# Designing a minibinder against a clostridial nucleotidyltransferase domain protein

The target is a polymerase beta nucleotidyltransferase domain-containing protein from Clostridia.

Target sequence: MLLNNQDGKGKGIHIDEKILNELRRIFEKYAVQKVLLFGSRARGDFKKTSDVDLAIFSENITDREFSLIVDEIDEIDTPLSFDVVHFEKLKKDSLKEKILKDGVLIYERKDN

Starting minibinder sequence: DAARRLYKYYKSLEALYRYYQRQKAAGKLSPEVREAVEEKLQYLKKKIDAAARAGGRSKELYRQIEELIEEIQDLLTQ

Modelled complex:
């Protein structure tokens, strides 16, 4: 029997499917290896108003390409805001640890 | 920390403003909703600016900011 976000921990992908599909279409356009959802929407303790926290994993995107990804994400038709980080460029170990602990996979490139 | 939280509030303000403009252009908002949203967006900006001047040390301003964000989202997503 599959467990859902009501199992006490609530870890999962707490984003509208339409928004999730738009995110995946954007990620597919760039050399993104994977994306983790983190923060309250991954943990399950979000409010309706909570932003969407995304960690992009890519060894190969430029800062310019990362900015283009963020710009496309910010154009999605939603009142929600997005907090998008480039994991490999993060300097704070505490944020990296939180992302890895809380993170839920929402996109992974399948080129292999 | 306080700088990251304030940054996120300004991002929320921008997202609400962009969404509002799209809904308005699509003809989906009554005059009453448009007036209420515009007033609350002004208040939201003033509250975020006040929180930035306070160095992020006012929990009451944070509560008021979050309440305004929710009110605007509710008006726009009926």
């Amino acid at each position: 029997m599959l467990l859902n976000n009501q199992d006490g921990k609530g870890k999962g992908i707490h984003i509208d499917e339409k928004i999730l599909n738009e995110l995946r279409r954007i990620f597919e356009k760039y050399a993104v290896q994977k994306v983790l959802l983190f923060g309250s929407r991954a943990r399950g303790d979000f409010k309706k108003t909570s932003d969407v926290d995304l960690a992009i994993f890519s060894e190969n995107i430029t800062d310019r390409e990362f900015s283009l990804i963020v710009d496309e994400i910010d154009e999605i038709d939603t009142p929600l805001s997005f907090d998008v980080v480039h994991f490999e460029k993060l300097k704070k170990d505490s944020l990296k640890e939180k992302i890895l602990k809380d993170g839920v996979l929402i996109y992974e490139r399948k080129d292999n | 920390d306080a700088a990251r939280r304030l940054y996120k509030y300004y991002k929320s303000l921008e997202a609400l403003y962009r969404y509002y403009q799209r809904q308005k252009a699509a003809g989906k908002l009554s005059p009453e909703v448009r007036e209420a949203v515009e007033e609350k967006l002004q208040y939201l900006k003033k509250k975020i600016d006040a929180a930035a001047r306070a160095g992020g040390r006012s929990k009451e301003l944070y509560r008021q900011i979050e309440e305004l964000i929710e009110e605007i989202q509710d008006l726009l997503t009926q």

Every structure and outcome here is a computed prediction, and none has been confirmed by experiment.

## 1. Y19->I + E70->Y

Is predicted binding worse or better with the binder swaps Y19->I + E70->Y?

Result: Far worse, so the starting design remains the current lead. Y19, on binder helix 1, rests against target loop residues D77, T78 and P79, while E70, on helix 3, meets target T49. The variant cannot be placed reliably. Isoleucine may cover the loop less well than a broad ring, but either swap could be responsible.

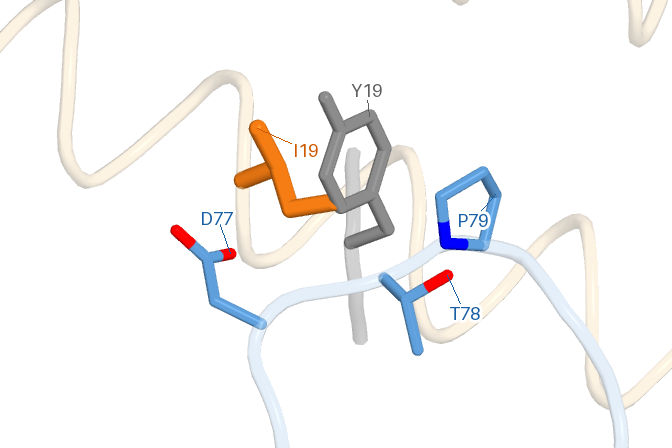
Y19->I beside target D77, T78 and P79, with the old side chain gray, the new one orange and target residues blue. Dashes in these pictures mark polar contacts in a single prediction; the description keeps to bonds found in a majority of the models.

## 2. S12->T

Would the S12->T variant be expected to bind more weakly than the current lead, or more strongly?

Result: More weakly, the prediction says. On helix 1, serine and threonine both hydrogen-bond to target S81, but the variant loses a salt bridge elsewhere, between binder E66 and target K47. The extra methyl group may nudge how the binder sits.

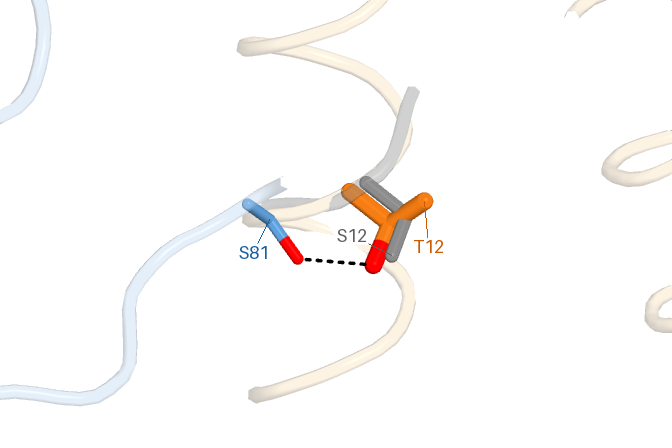
S12->T beside target S81.

## 3. K11->L + Y19->L

Does K11->L + Y19->L reduce the binder's predicted affinity?

Result: Yes, computed affinity falls sharply. Leucine can neither keep binder K11's salt bridge to target D74 nor offer Y19's flat face to the target loop. No dependable binding arrangement emerges, and the two effects cannot be separated.

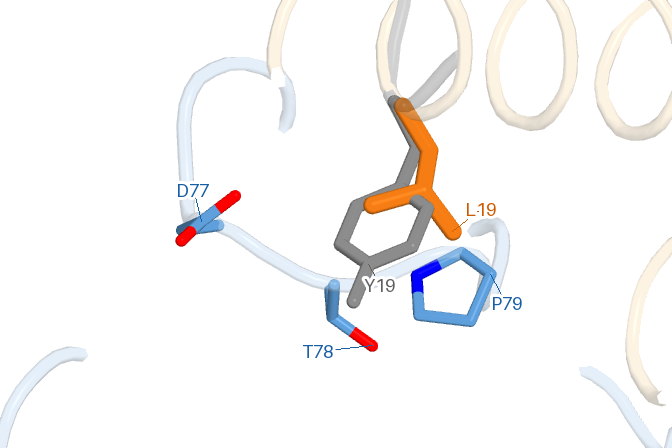
Y19->L, overlaid on the current lead's pose, with target D77, T78 and P79.

## 4. K59->P + R63->E

Would the K59->P + R63->E variant be expected to outcompete the current lead?

Result: Plausibly not; they are predicted to be evenly matched. Neither helix 3 position keeps steady contact with the target, before or after. Binder R22 gains a salt bridge to target E75 without evident benefit, and the swaps are dropped.

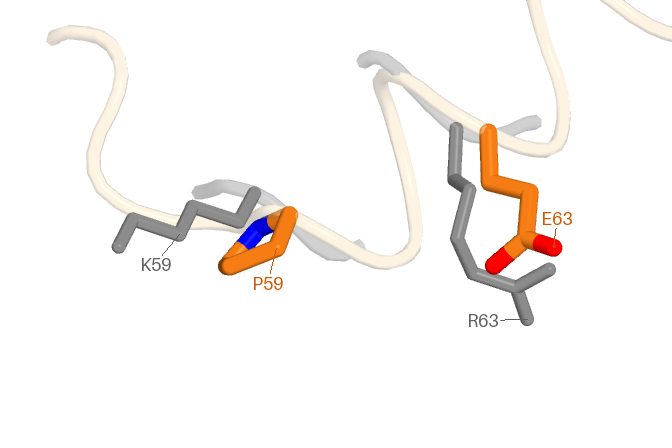
K59->P + R63->E, with no target residue near enough to draw.

## 5. K8->N + Q73->E

How would you characterise the impact of K8->N + Q73->E on the modelled bound state?

Result: It is predicted to be greatly destabilised. Binder K8, on helix 1, forms salt bridges with target D51, D53 and D83, whereas neutral asparagine only rests against D51. On helix 3, Q73 touches target T49 and P79, but glutamate keeps only P79, and binder E70 also leaves T49. Removing a positive charge from an acidic cluster is a plausible cause, though both swaps may contribute.

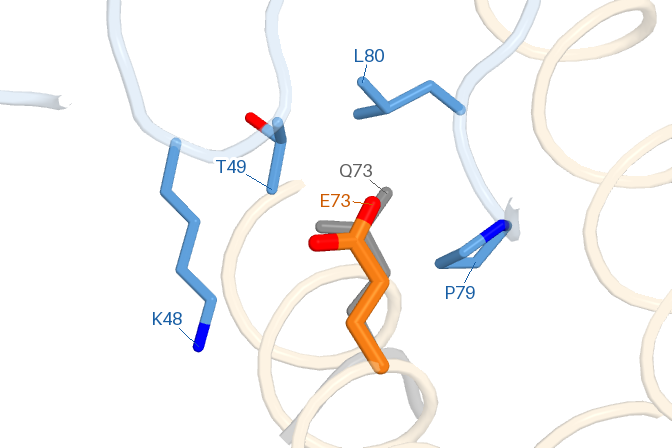
Q73->E among target K48, T49, P79 and L80.

## 6. K59->P

Would K59->P alone tighten or loosen the predicted grip on the target?

Result: Neither, likely; modelled binding is about the same. Proline often disrupts helices, yet seems tolerated here, where neither residue steadily engages the target. The current lead keeps K59.

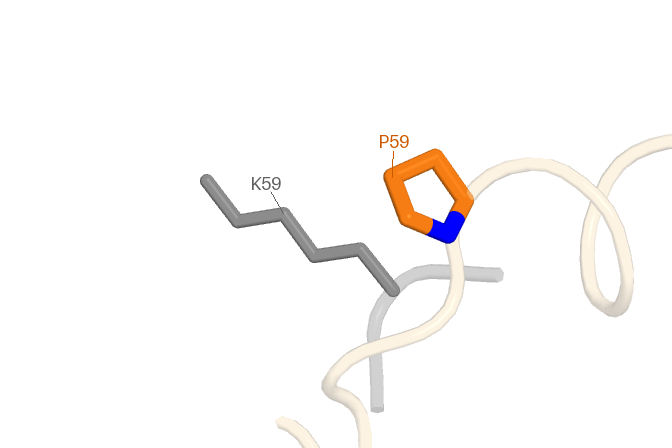
K59->P, with no target residue close enough to show.

## 7. Y19->T + Q23->Y

Is computed binding worse or better with Y19->T + Q23->Y?

Result: Far worse, with no reliable placement on the target. Binder Q23 lies a helical turn beyond Y19 and only grazes target D77. A tyrosine there apparently cannot stand in for the ring against target D77, T78 and P79, and might cause trouble of its own.

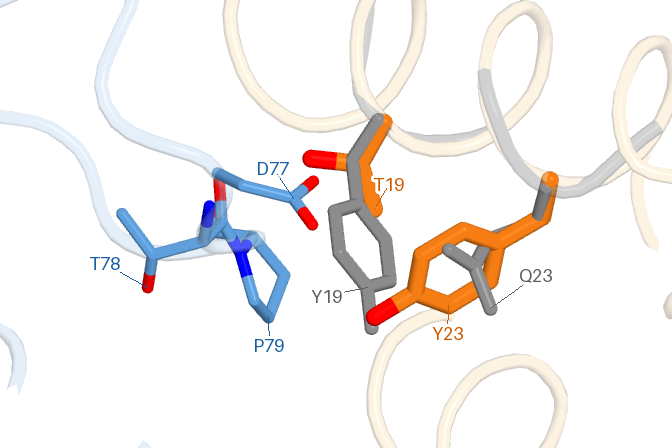
Y19->T + Q23->Y, overlaid on the current lead's pose, with target D77, T78 and P79.

## 8. S12->E + Y19->H

Would the S12->E + Y19->H variant be predicted to bind more weakly than the current lead, or more strongly?

Result: Much more weakly, by prediction, and its position is uncertain. Glutamate replaces the small hydrogen-bonding partner of target S81, bringing negative charge toward an acidic surface. Histidine keeps a ring at binder position 19, but a smaller, more polar one. Either could hurt.

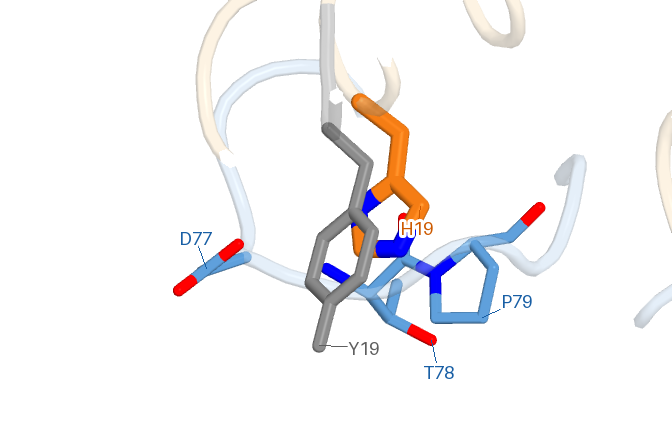
Y19->H beside target D77, T78 and P79.

## 9. D74->T

Does the binder swap D74->T reduce modelled affinity?

Result: No, predicted affinity seems steady. Binder D74, on helix 3, forms a salt bridge with target K48, while threonine finds no lasting partner. The bridge seems to add little, perhaps because water competes for both charges. The swap is not kept.

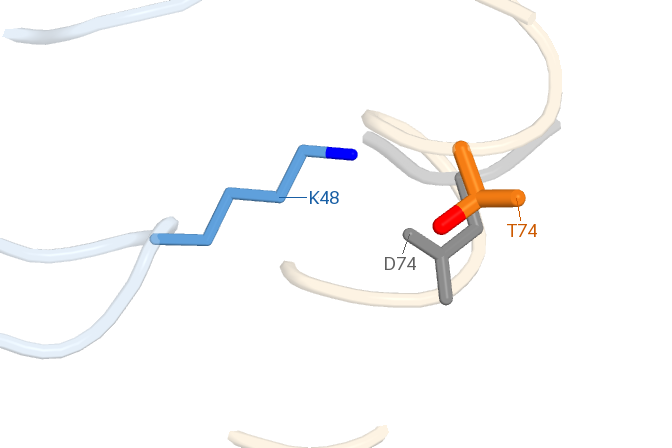
Binder D74->T beside target K48.

## 10. L16->F

Would the L16->F variant be expected to outcompete the current lead?

Result: Yes, plausibly; it is predicted to bind better and becomes the current lead. L16, on helix 1, only brushes target P79, whereas phenylalanine sits against it. Aromatic faces pair well with proline rings, which may explain the gain. Binder R18 also comes to rest on target D74, and binder Q73 hydrogen-bonds to the backbone of target K48, although binder E66 loses its bridge to target K47.

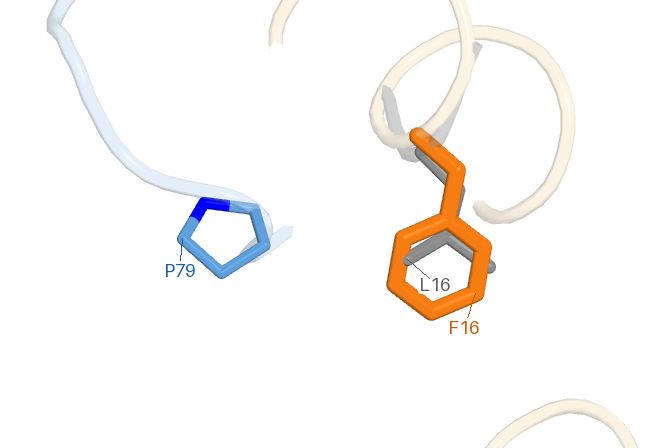
L16->F beside target P79.

## 11. D74->N

What does the binder swap D74->N do to the modelled bound state?

Result: Its predicted stability is essentially unaltered. Asparagine trades the salt bridge with target K48 for a glancing touch, while binder Q73 settles against that lysine. The charge again looks dispensable, and the current lead stands.

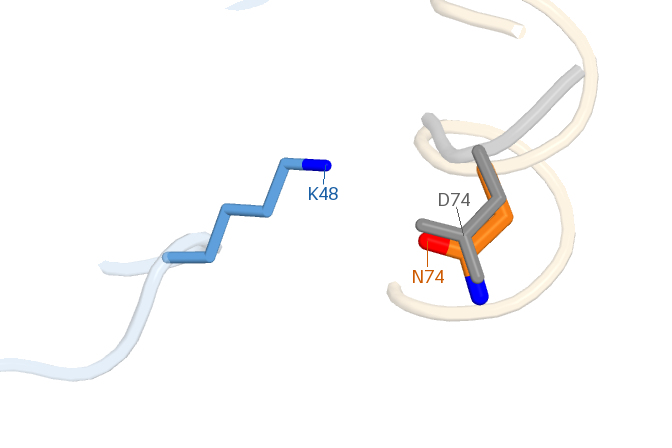
Binder D74->N beside target K48.

## 12. E66->N + D74->L

Would E66->N + D74->L tighten or loosen the binder's predicted grip?

Result: Loosen it greatly, in the model. Asparagine loses E66's faint touch on target K47, and leucine gives up the bridge to target K48 to lean on target T49. The binder shifts: its L76 reaches target P79, but its R4 loses the bridge to target D83, and its K8 those to D53 and D83. New nonpolar contacts on helix 3 may come at the expense of charge pairing on helix 1.

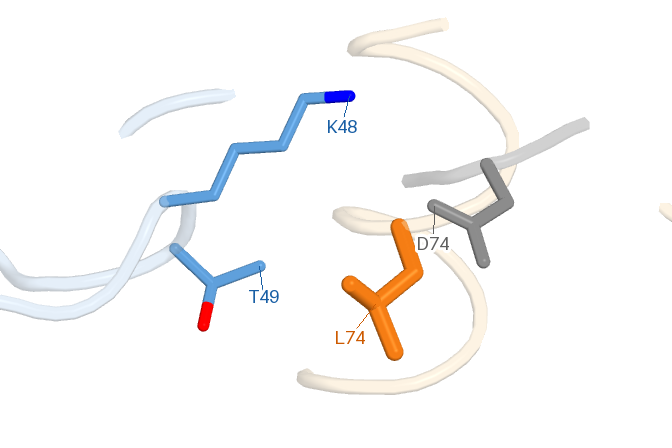
Binder D74->L beside target K48 and T49.

## 13. K8->D + Y19->N

Is predicted binding worse or better with K8->D + Y19->N?

Result: Far worse, and no trustworthy complex emerges. Aspartate would probably be repelled by target D51, D53 and D83, the partners of binder K8. Asparagine also removes the ring that covers the target loop, so there are two plausible causes.

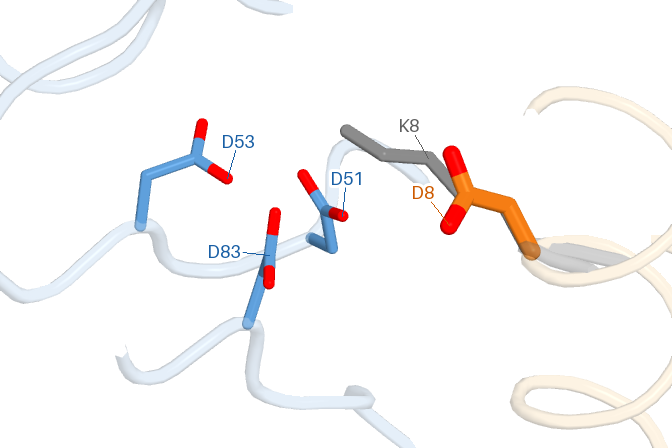
K8->D, overlaid on the current lead's pose, with target D51, D53 and D83.

## 14. K11->Q + Q73->F

Would the K11->Q + Q73->F variant be expected to bind more weakly than the current lead, or more strongly?

Result: More strongly, the prediction says, and both swaps are carried forward. Binder K11 by now only skims target D74, S81 and F82, and glutamine skims the latter two. Binder Q73 touches target T49 and hydrogen-bonds to the K48 backbone; phenylalanine gives up that bond but nestles against target K48, T49, P79 and L80. A ring spanning both loops is an appealing explanation, though neither swap is tested alone.

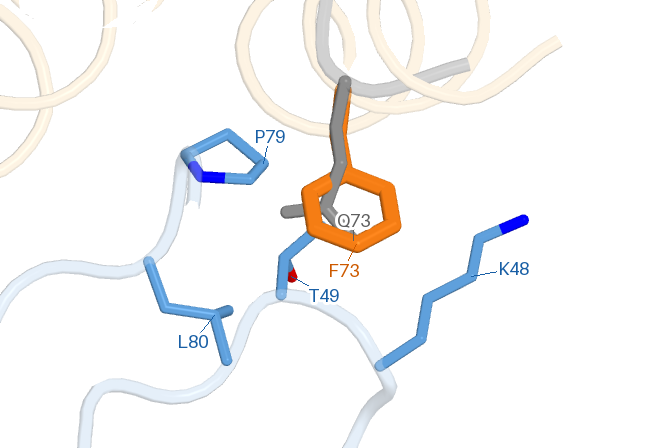
Q73->F among target K48, T49, P79 and L80.

## 15. F16->R + I69->W

Does F16->R + I69->W reduce computed affinity?

Result: Yes, predicted affinity drops steeply. Arginine still lies against target P79 and adds a hydrogen bond to its backbone, while bulky tryptophan hardly meets target T49, where I69 sat. Binder R18 loses its salt bridge, backbone hydrogen bond and packing with target D74. The swaps may disturb the wider fit by more than the new bond repays.

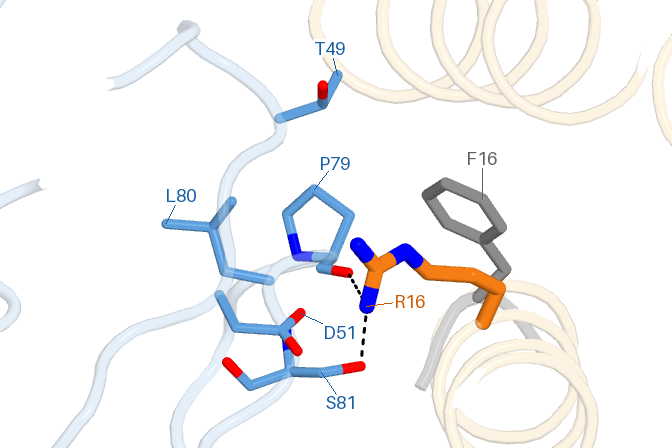
F16->R with target T49, D51, P79, L80 and S81.

## 16. F16->D + E70->D

Would the F16->D + E70->D variant be expected to outcompete the current lead?

Result: No, it is predicted to lose badly, with no clear binding position. Aspartate puts a small charged group where binder F16 covers target P79. Binder E70 now lies along target K48 and forms a salt bridge with it, which a shorter acid may struggle to keep. Both changes could matter.

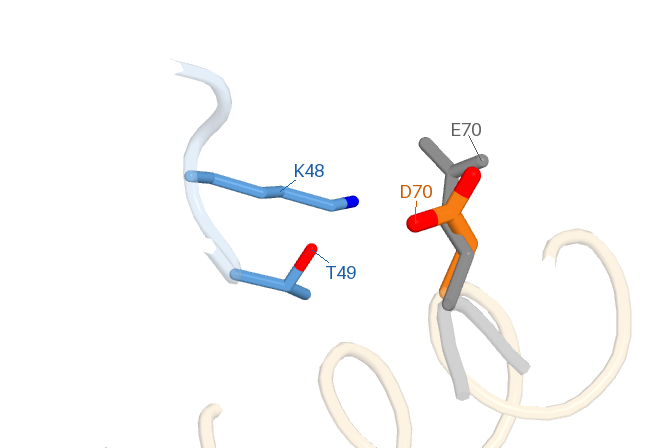
E70->D beside target K48 and T49.

## 17. Q11->M

How would you describe the effect of Q11->M on the computed bound state?

Result: It is predicted to be about as stable as before, so Q11 stays. Glutamine lightly touches target S81 and F82, while methionine rests on target D83. A nonpolar side chain probably gains little from a charged neighbour.

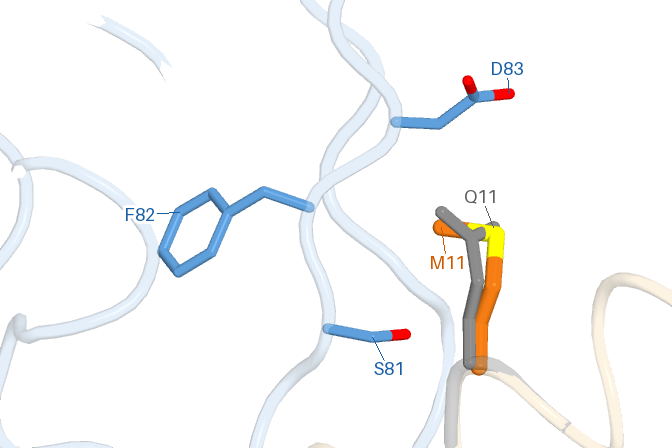
Q11->M beside target S81, F82 and D83.

## 18. D74->A

Would the binder swap D74->A tighten or loosen the modelled grip?

Result: Neither, by prediction, and the current lead stands. Alanine gives up the salt bridge to target K48 and makes no steady contact in its place. As with threonine and asparagine, the bridge appears to contribute little.

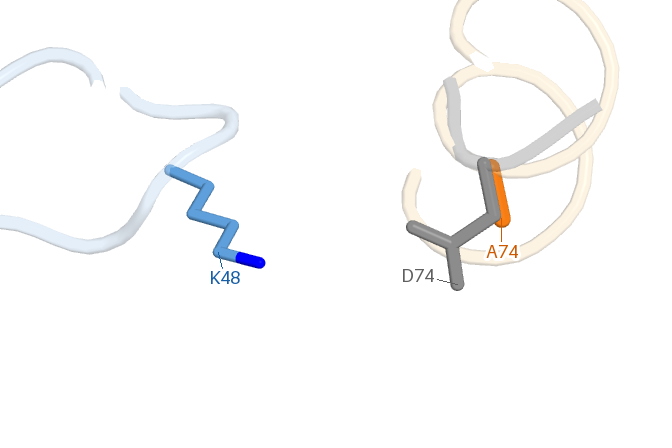
Binder D74->A beside target K48.

## 19. K8->R + I69->K

Is predicted binding worse or better with K8->R + I69->K?

Result: Better, and both swaps are kept. Arginine preserves the salt bridges to target D51, D53 and D83 and also lies against D51. Its broad guanidinium group may suit clustered carboxylates. Lysine at binder position 69 only grazes target T49, which isoleucine contacted, but its charge might favor this largely acidic site. The gain belongs to the pair.

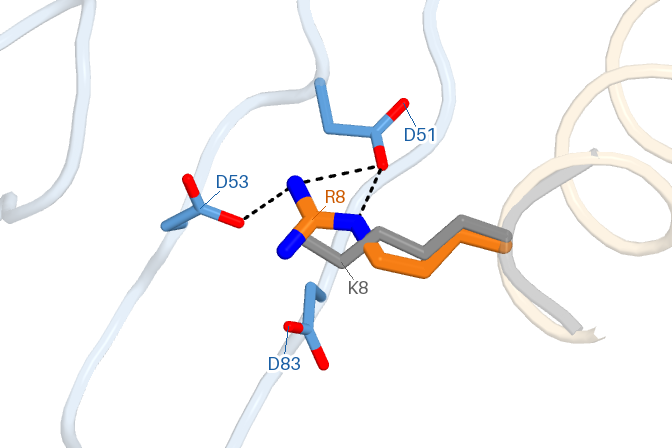
K8->R among target D51, D53 and D83.

## What this target wants from a binder

The best design overall carries K8->R + K11->Q + L16->F + I69->K + Q73->F. It is predicted to bind far better than the start, with a confidently modelled interface.

Final sequence: DAARRLYRYYQSLEAFYRYYQRQKAAGKLSPEVREAVEEKLQYLKKKIDAAARAGGRSKELYRQIEELKEEIFDLLTQ

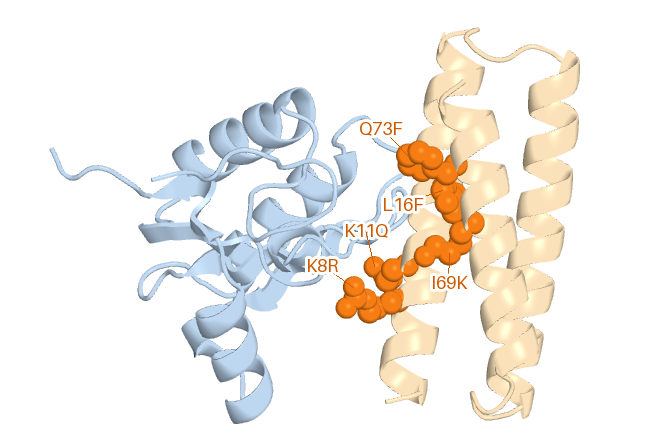
The whole final complex, with the target pale blue, the binder pale orange and the side chains that differ from the start as orange spheres.

The predictions favor aromatic side chains around the target's P79 loop. Binder F16 meets P79, binder Y19 covers D77 through P79, and binder F73 reaches from P79 and L80 across to K48 and T49. The clearest evidence is for F16, the only swap that helps when tried alone. Every variant lacking Y19 fares far worse, though each carries a second swap.

They also favor long, positively charged side chains on helix 1, facing the target's acids. Binder position 8 suits arginine or lysine, which pair with target D51, D53 and D83. Binder R4, R18 and R22 bridge to target D83, D74 and D77 respectively, although no swap tests them.

There is more freedom elsewhere on the binder. Position 11 accepts glutamine or methionine, positions 59 and 63 tolerate the swaps tried, and position 74 accepts threonine, asparagine or alanine.

The predictions argue against replacing binder Y19 or putting threonine at position 12. On the evidence of paired swaps, they also discourage a charged residue at 16, loss of the positive charge at 8, and E66->N + D74->L, which shifts the binder and breaks salt bridges to the target's acidic cluster.